# A minibinder on a RelE/ParE family toxin

The surface this binder covers is built from strands, with helices and loops alongside, and it mixes arginines and lysines with nonpolar side chains and a few acidic ones. It belongs to a bacterial RelE/ParE family toxin from a type II toxin-antitoxin system.

Target sequence: MSYKIIPTEYFKQQVRRLQKSYPHIRNDLKGLSKILRQNHKAGRALGRGIYKIRLKSSDIPKGKRGGYRVITYVVDEEQKIRLLTIYIKPKKTTITDDEIMRIVQKEGLI

The starting minibinder, 91 residues long: EEDEEEKYKKKLKEKKFSKEELIEIFEDFFIVFLILRKEGLDIEEWVDNLEESEEYQKLLSKKFFEELKEFFKNYKGDNIEEYLKFVKKFI

Folding the sequences together gives this model.
Amino acid sequence: MSYKIIPTEYFKQQVRRLQKSYPHIRNDLKGLSKILRQNHKAGRALGRGIYKIRLKSSDIPKGKRGGYRVITYVVDEEQKIRLLTIYIKPKKTTITDDEIMRIVQKEGLI
Amino acid sequence: EEDEEEKYKKKLKEKKFSKEELIEIFEDFFIVFLILRKEGLDIEEWVDNLEESEEYQKLLSKKFFEELKEFFKNYKGDNIEEYLKFVKKFI
């Protein structure tokens, strides 16, 4: 029995935002479904059934680090995987990442 | 193609994360906090779950988790700079 994969409205909004820069993102997300069907707890555990999955982007050249980061929330009792958000890891690892801050601020302000 | 999960697990076993790698983990924690707050999910339970994790328990102190929980309990903002200033005290 496979877990049901449920994108949140916020996740869908982030996909639409990213598609402007990463036009093949929806095709790349088919790979996410494959990963989660094989292992509903794929990625790095962030506690409380929350995971971070690194997903390759076909719009990022081979040999470069990067790709999408997907935050999931796995609820075993309901056999559901909620897709909470998706983003691109910024090249800088500093505390001033505008892309992450926009995601955070939009969730908190709207 | 490199296996980032094998590299992470090896570094955890050796307990040799750079400051930059720890900051990335802290950034992940803040992102999760903001999502949980927006969704109305239990943040204190989540932090307790992180502390119980063998992965993070070996990497971060009990005092860190106590202070993280208190920070998230009281923090109403969304400024990653304020949060990172707080967590950098522990590295």

All structures here are computed, so every effect on binding is a prediction rather than a measurement. Each mutant is built from, and compared with, the best design so far, called the reference. Changes are always in the binder.

## E4K and Y56L

Binder Glu4 grazes target Arg54 and Arg65, while binder Tyr56 hydrogen-bonds to the backbone of target Ala45. Does the E4K, Y56L mutant hold on as well as the starting design?

No, it is predicted to hold less well, and it has no reliable pose. Lysine may be repelled by the arginines, and leucine cannot supply tyrosine's hydrogen bond; either could be responsible.

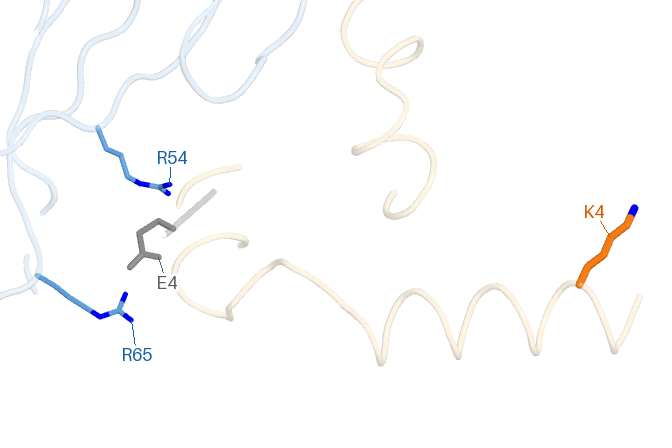
E4K laid onto the earlier pose near target Arg54 and Arg65, with the old side chain gray, the new one orange and target residues blue. Throughout, dashed lines are the polar contacts of just the one model drawn; the description keeps to bonds found in a majority of the models.

## E2K and E27K

Binder Glu2 has no lasting partner on the target, while Glu27, in helix 2, forms a salt bridge with target Lys89. Would E2K and E27K tighten or loosen the grip?

Loosen it, the prediction says. The binder's placement becomes uncertain. Setting lysine against lysine is a plausible cause, though E2K may contribute.

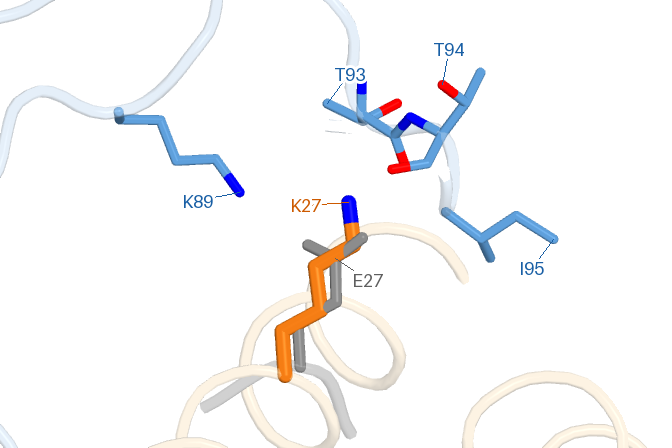
E27K laid onto the earlier pose, with target Lys89, Thr93, Thr94 and Ile95.

## E5M and Y8F

In binder helix 1, Glu5 pairs with target Arg54 and Tyr8 rests against target Arg44. Up, down, or flat: binding after E5M and Y8F?

Up, as computed, and this mutant becomes the reference. The binder shifts, and neither new side chain keeps a steady hold on the target in this model, so the contacts leave the gain unexplained.

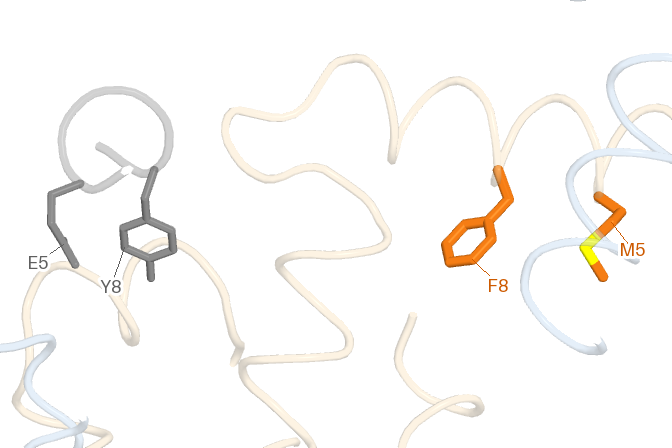
E5M and Y8F, with the old binder laid onto the new pose.

## K13I, D28I and N49D

Binder Lys13 makes no regular contact. Binder Asp28 forms salt bridges with target Arg44 and Lys52 and touches target Leu46, while binder Asn49 lies against target Gly47 and Arg48, hydrogen-bonding to the latter's backbone. Does the K13I, D28I, N49D mutant hold on as well as before?

No, its predicted hold is far weaker, with no dependable pose. Losing Asp28's charge and Asn49's hydrogen-bond donor could both matter, but the effects cannot be separated.

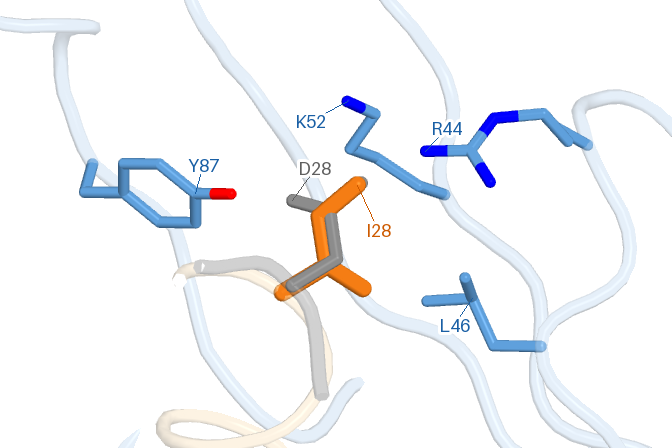
D28I laid onto the earlier pose, with target Arg44, Leu46, Lys52 and Tyr87.

## E24W and W46Y

Binder Glu24 pairs with target Lys52, Arg54 and Lys89. Binder Trp46 hydrogen-bonds to the backbone of target Leu46 and covers target Gly47 and Arg48. Would E24W and W46Y tighten or loosen the grip?

Loosen it greatly, according to the model, which settles on no clear arrangement. Tryptophan cannot balance a cluster of positive charges, and tyrosine may miss the backbone bond, so both changes are suspects.

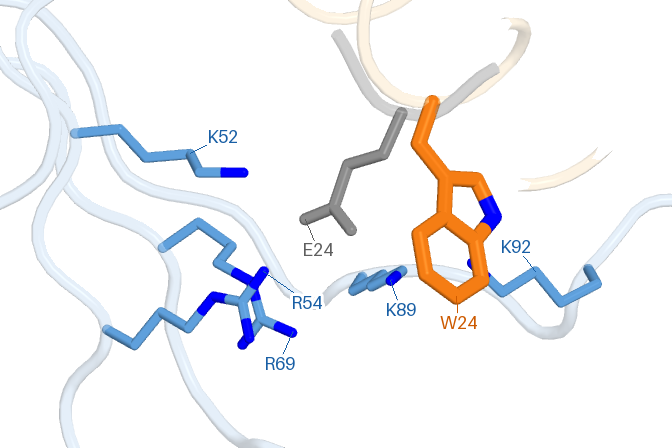
E24W laid onto the earlier pose, with target Lys52, Arg54, Arg69, Lys89 and Lys92.

## L50A

Leu50, in binder helix 3, leans on target Leu46. Is binding after L50A up, down, or flat?

Far down, in the prediction, and no convincing pose remains. Alanine probably leaves a gap in the nonpolar packing, either against the target or among the binder's own helices.

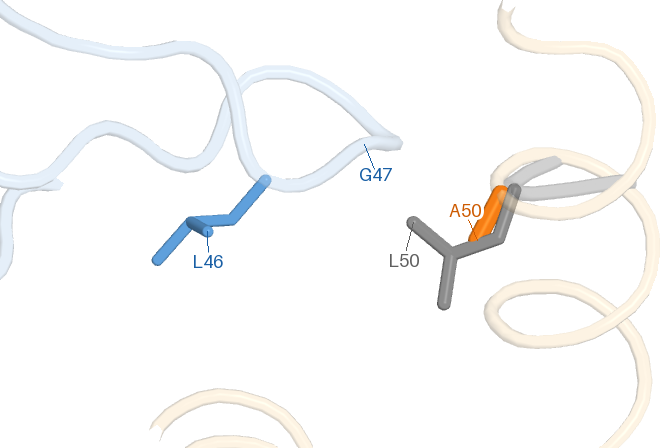
L50A laid onto the earlier pose, with target Leu46 and Gly47.

## E20Y

Glu20, in binder helix 2, only brushes target Lys92. Does the E20Y mutant still hold on as well as the reference?

No, it is expected to hold less well. Tyrosine finds no stable partner and the binder moves: its Ile23 meets target Ile100, while its Tyr56 loses a hydrogen bond to target Arg44. The glutamate may help through longer-range attraction to nearby target lysines.

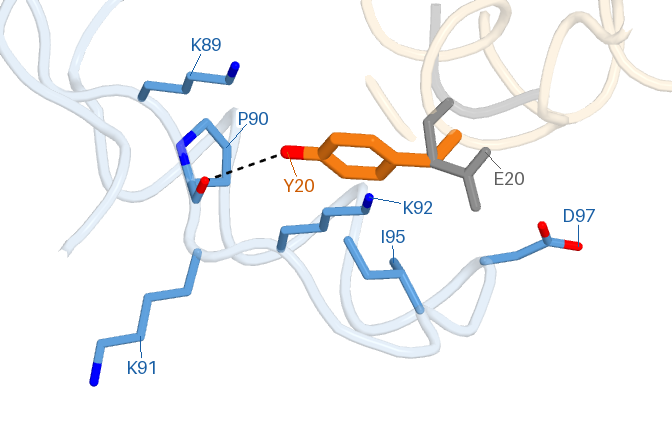
E20Y, with target Lys89, Pro90, Lys91, Lys92, Ile95 and Asp97.

## V32F, L36F and L41E

Binder Val32 sits against target Leu46 and Ile50. Binder Leu36 lightly touches target Arg48 and Ile50, and Leu41, in a binder loop, skims the same arginine. Would V32F, L36F and L41E tighten or loosen the grip?

The modelled grip loosens sharply, leaving no trustworthy pose. The phenylalanines may be too bulky for this nonpolar patch, though the new charge in the loop could also be at fault.

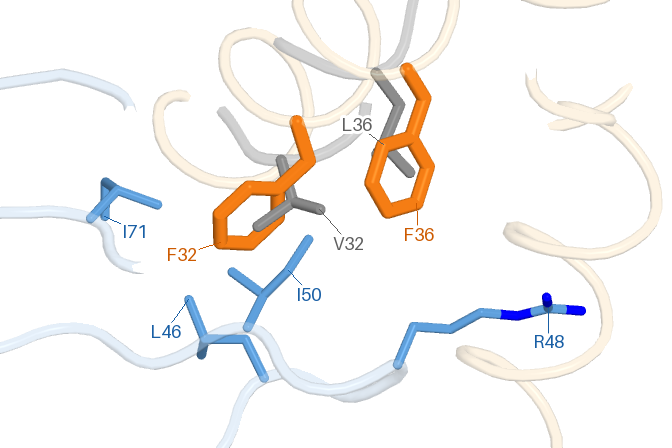
V32F and L36F, with target Leu46, Arg48, Ile50 and Ile71.

## E45D

Glu45, in binder helix 3, forms a salt bridge with target Arg48. Up, down, or flat: binding after E45D?

Predicted binding goes up, and E45D joins the reference. Aspartate keeps the same salt bridge, so the contacts alone do not explain the gain. Perhaps the shorter side chain gives up less freedom in making it.

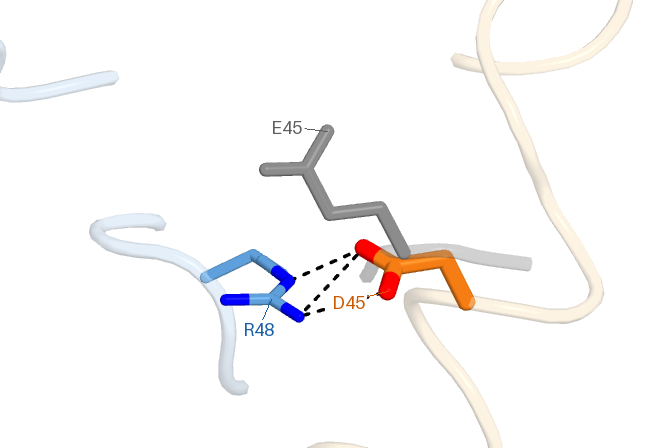
E45D, with target Arg48.

## W46Y

Binder Trp46 still bonds to the backbone of target Leu46 and lies over target Gly47 and Arg48. Does a mutant with W46Y alone hold on as well as before?

No, its computed hold is much weaker, and its position is unresolved. This change is therefore damaging even without E24W. Tyrosine probably cannot match both the broad ring of tryptophan and the placement of its hydrogen-bond donor.

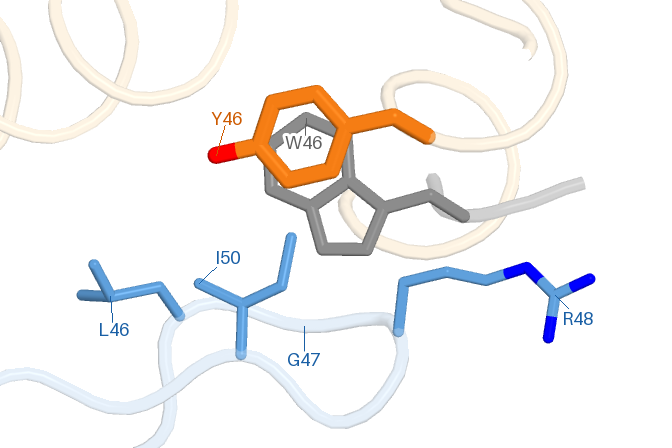
W46Y, with target Leu46, Gly47, Arg48 and Ile50.

## L22D and K88R

Neither Leu22, in binder helix 2, nor Lys88, in helix 6, consistently touches the target in the reference. Would L22D and K88R tighten or loosen the grip?

Neither, likely: predicted binding is about the same, and the reference stays. The new side chains also lack steady partners. As the pose shifts, binder Ile25 and Glu55 engage target Arg44 while binder Glu4 and Met5 lose contacts, so gains and losses may cancel.

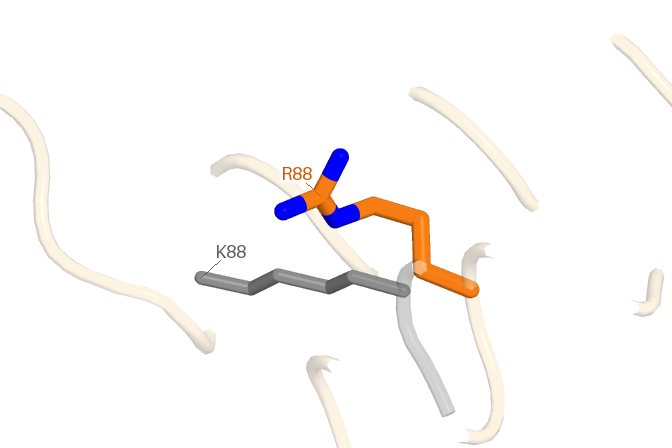
K88R, with the old binder laid onto the new pose.

## I35V

Ile35, in binder helix 2, presses against target Ile71 and Leu84. Does binding go up, go down, or stay flat after I35V?

It goes up in the model, making this the new reference. Valine rests on target Leu84 and Thr85, and the binder shifts. Its Lys19, Leu22 and Ile23 reach target Met101, Val104 and Thr93, respectively, although its Trp46 loses contact with target Arg48. Trimming a methyl group may let helix 2 settle better along its length.

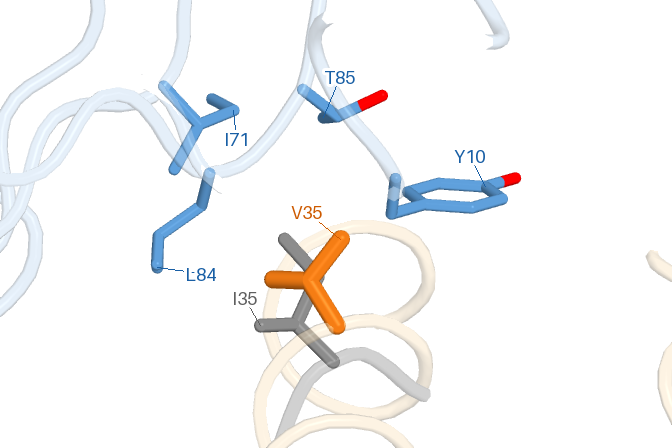
I35V, with target Tyr10, Ile71, Leu84 and Thr85.

## F8Y and I25P

In the current reference, binder Phe8 lies against target Arg44, which binder Ile25, in helix 2, just reaches. Does the F8Y, I25P mutant hold on as well as before?

No, it is predicted to hold far less well. Binder helix 1 trades contacts around target Arg44 for others: Tyr8 meets target Met101 and Ile110 and hydrogen-bonds to target Gln105. Binder Pro25 has no steady contact. Proline plausibly distorts helix 2, but its effect is not isolated from that of F8Y.

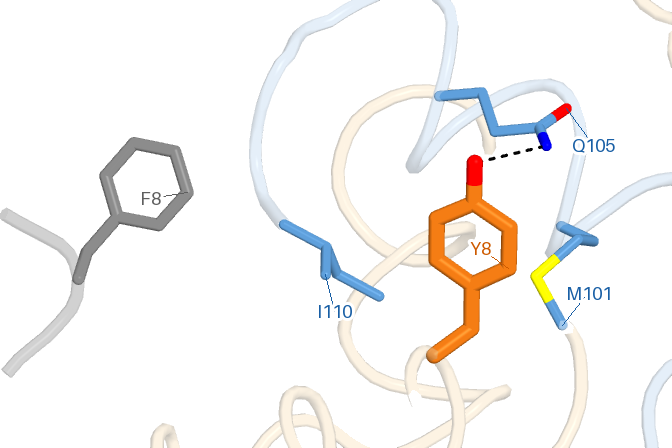
F8Y, with the old binder laid onto the new pose beside target Met101, Gln105 and Ile110.

## E39N

Glu39, in binder helix 2, rests on target Thr8. Would E39N tighten or loosen the grip?

Loosen it a great deal, by prediction. Asparagine scarcely reaches target Thr8 and Leu84. Binder Glu24 loses its packing against target Lys89, and binder Leu50 and Tyr56 lose theirs against target Leu46. Lost length or charge may unsettle the interface, though the local contact hardly explains so large a drop.

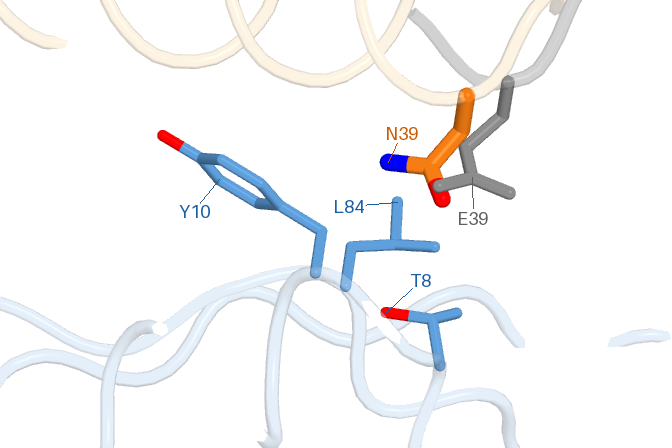
E39N, with target Thr8, Tyr10 and Leu84.

## D45A

Binder Asp45 holds the salt bridge to target Arg48. Up, down, or flat: binding after D45A?

Down, as modelled. Alanine still touches the arginine but cannot pair with its charge, and binder helix 1 changes partners, with Phe8 meeting target Met101, Val104 and Ile110. Together with E45D, this suggests that a short side chain serves best here when it is also acidic.

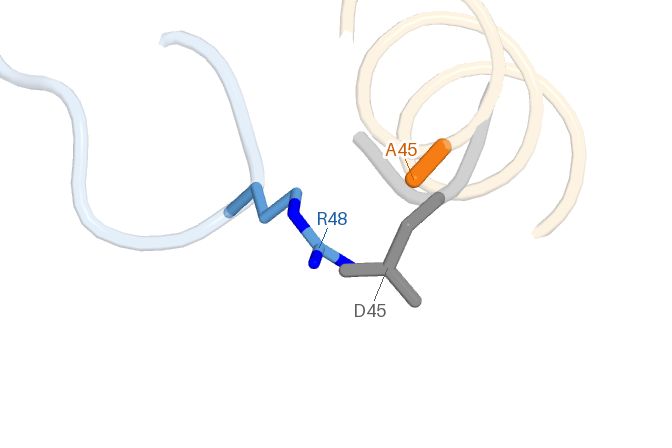
D45A, with target Arg48.

## D48N, E51K and I80E

Binder Asp48 and Glu51, in helix 3, and Ile80, in helix 6, have no persistent target contacts in the reference. Does the D48N, E51K, I80E mutant hold on as well as before?

Yes, and even better, the prediction says, so these changes are kept. None of the new residues steadily touches the target. Elsewhere, binder Lys19 gains a salt bridge with target Asp98, while binder Leu50 loses target Leu46 and binder Ile91 loses target Arg102 and Lys106. The benefit seems indirect and cannot be assigned to any one change.

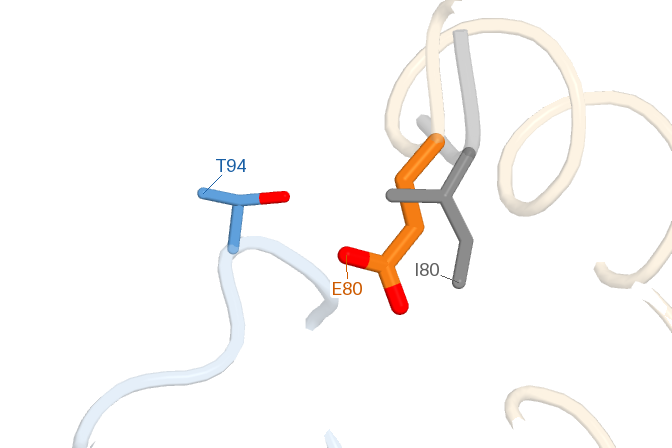
I80E, with target Thr94.

## The resulting design and what the target wants

That last mutant is the best overall. It carries E5M, Y8F, I35V, E45D, D48N, E51K and I80E, and it is predicted to bind far better than the start, with a confidently modelled interface.

Final sequence: EEDEMEKFKKKLKEKKFSKEELIEIFEDFFIVFLVLRKEGLDIEDWVNNLKESEEYQKLLSKKFFEELKEFFKNYKGDNEEEYLKFVKKFI

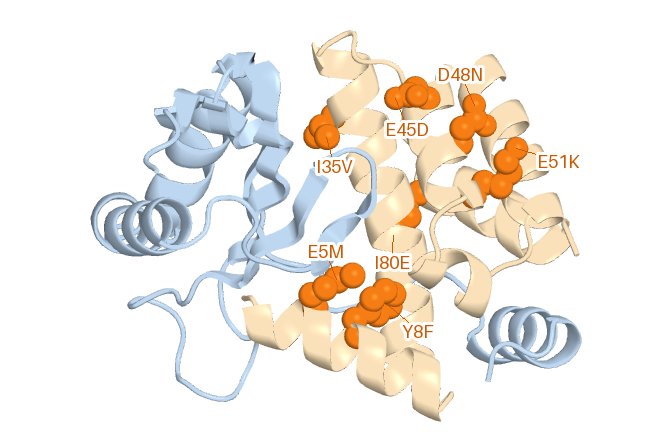
The whole final complex, with the target pale blue, the binder pale orange and side chains that differ from the start as orange spheres.

The predictions favor acidic side chains facing the target's basic ones. Binder Glu24 pairs with target Lys52, Arg54, Arg69 and Lys89, binder Asp28 with target Arg44 and Lys52, and binder Asp45 with target Arg48. Of these positions, only 45 is tested alone, and there aspartate outperforms both glutamate and alanine.

They also favor modest nonpolar side chains along the target's strands: binder Val32 on target Leu46 and Ile50, and binder Val35 on target Leu84 and Thr85. Binder Leu22 and Phe26 extend this packing to the target helix around Val104. The target backbone at Ala45, Leu46 and Arg48 makes hydrogen bonds with binder Tyr56, Trp46 and Asn49, respectively. Single changes argue for keeping binder Trp46, Glu20, Glu39 and Leu50, the last perhaps for the binder's own fold, since its target contact is absent in the final model.

The predictions count against shrinking Trp46 or Leu50, or removing the acid at binder positions 20, 39 or 45. Less certainly, because the changes come in groups, they discourage lysines facing basic target residues, nonpolar replacements at binder positions 24 and 28, bulky rings at 32 and 36, and proline within helix 2.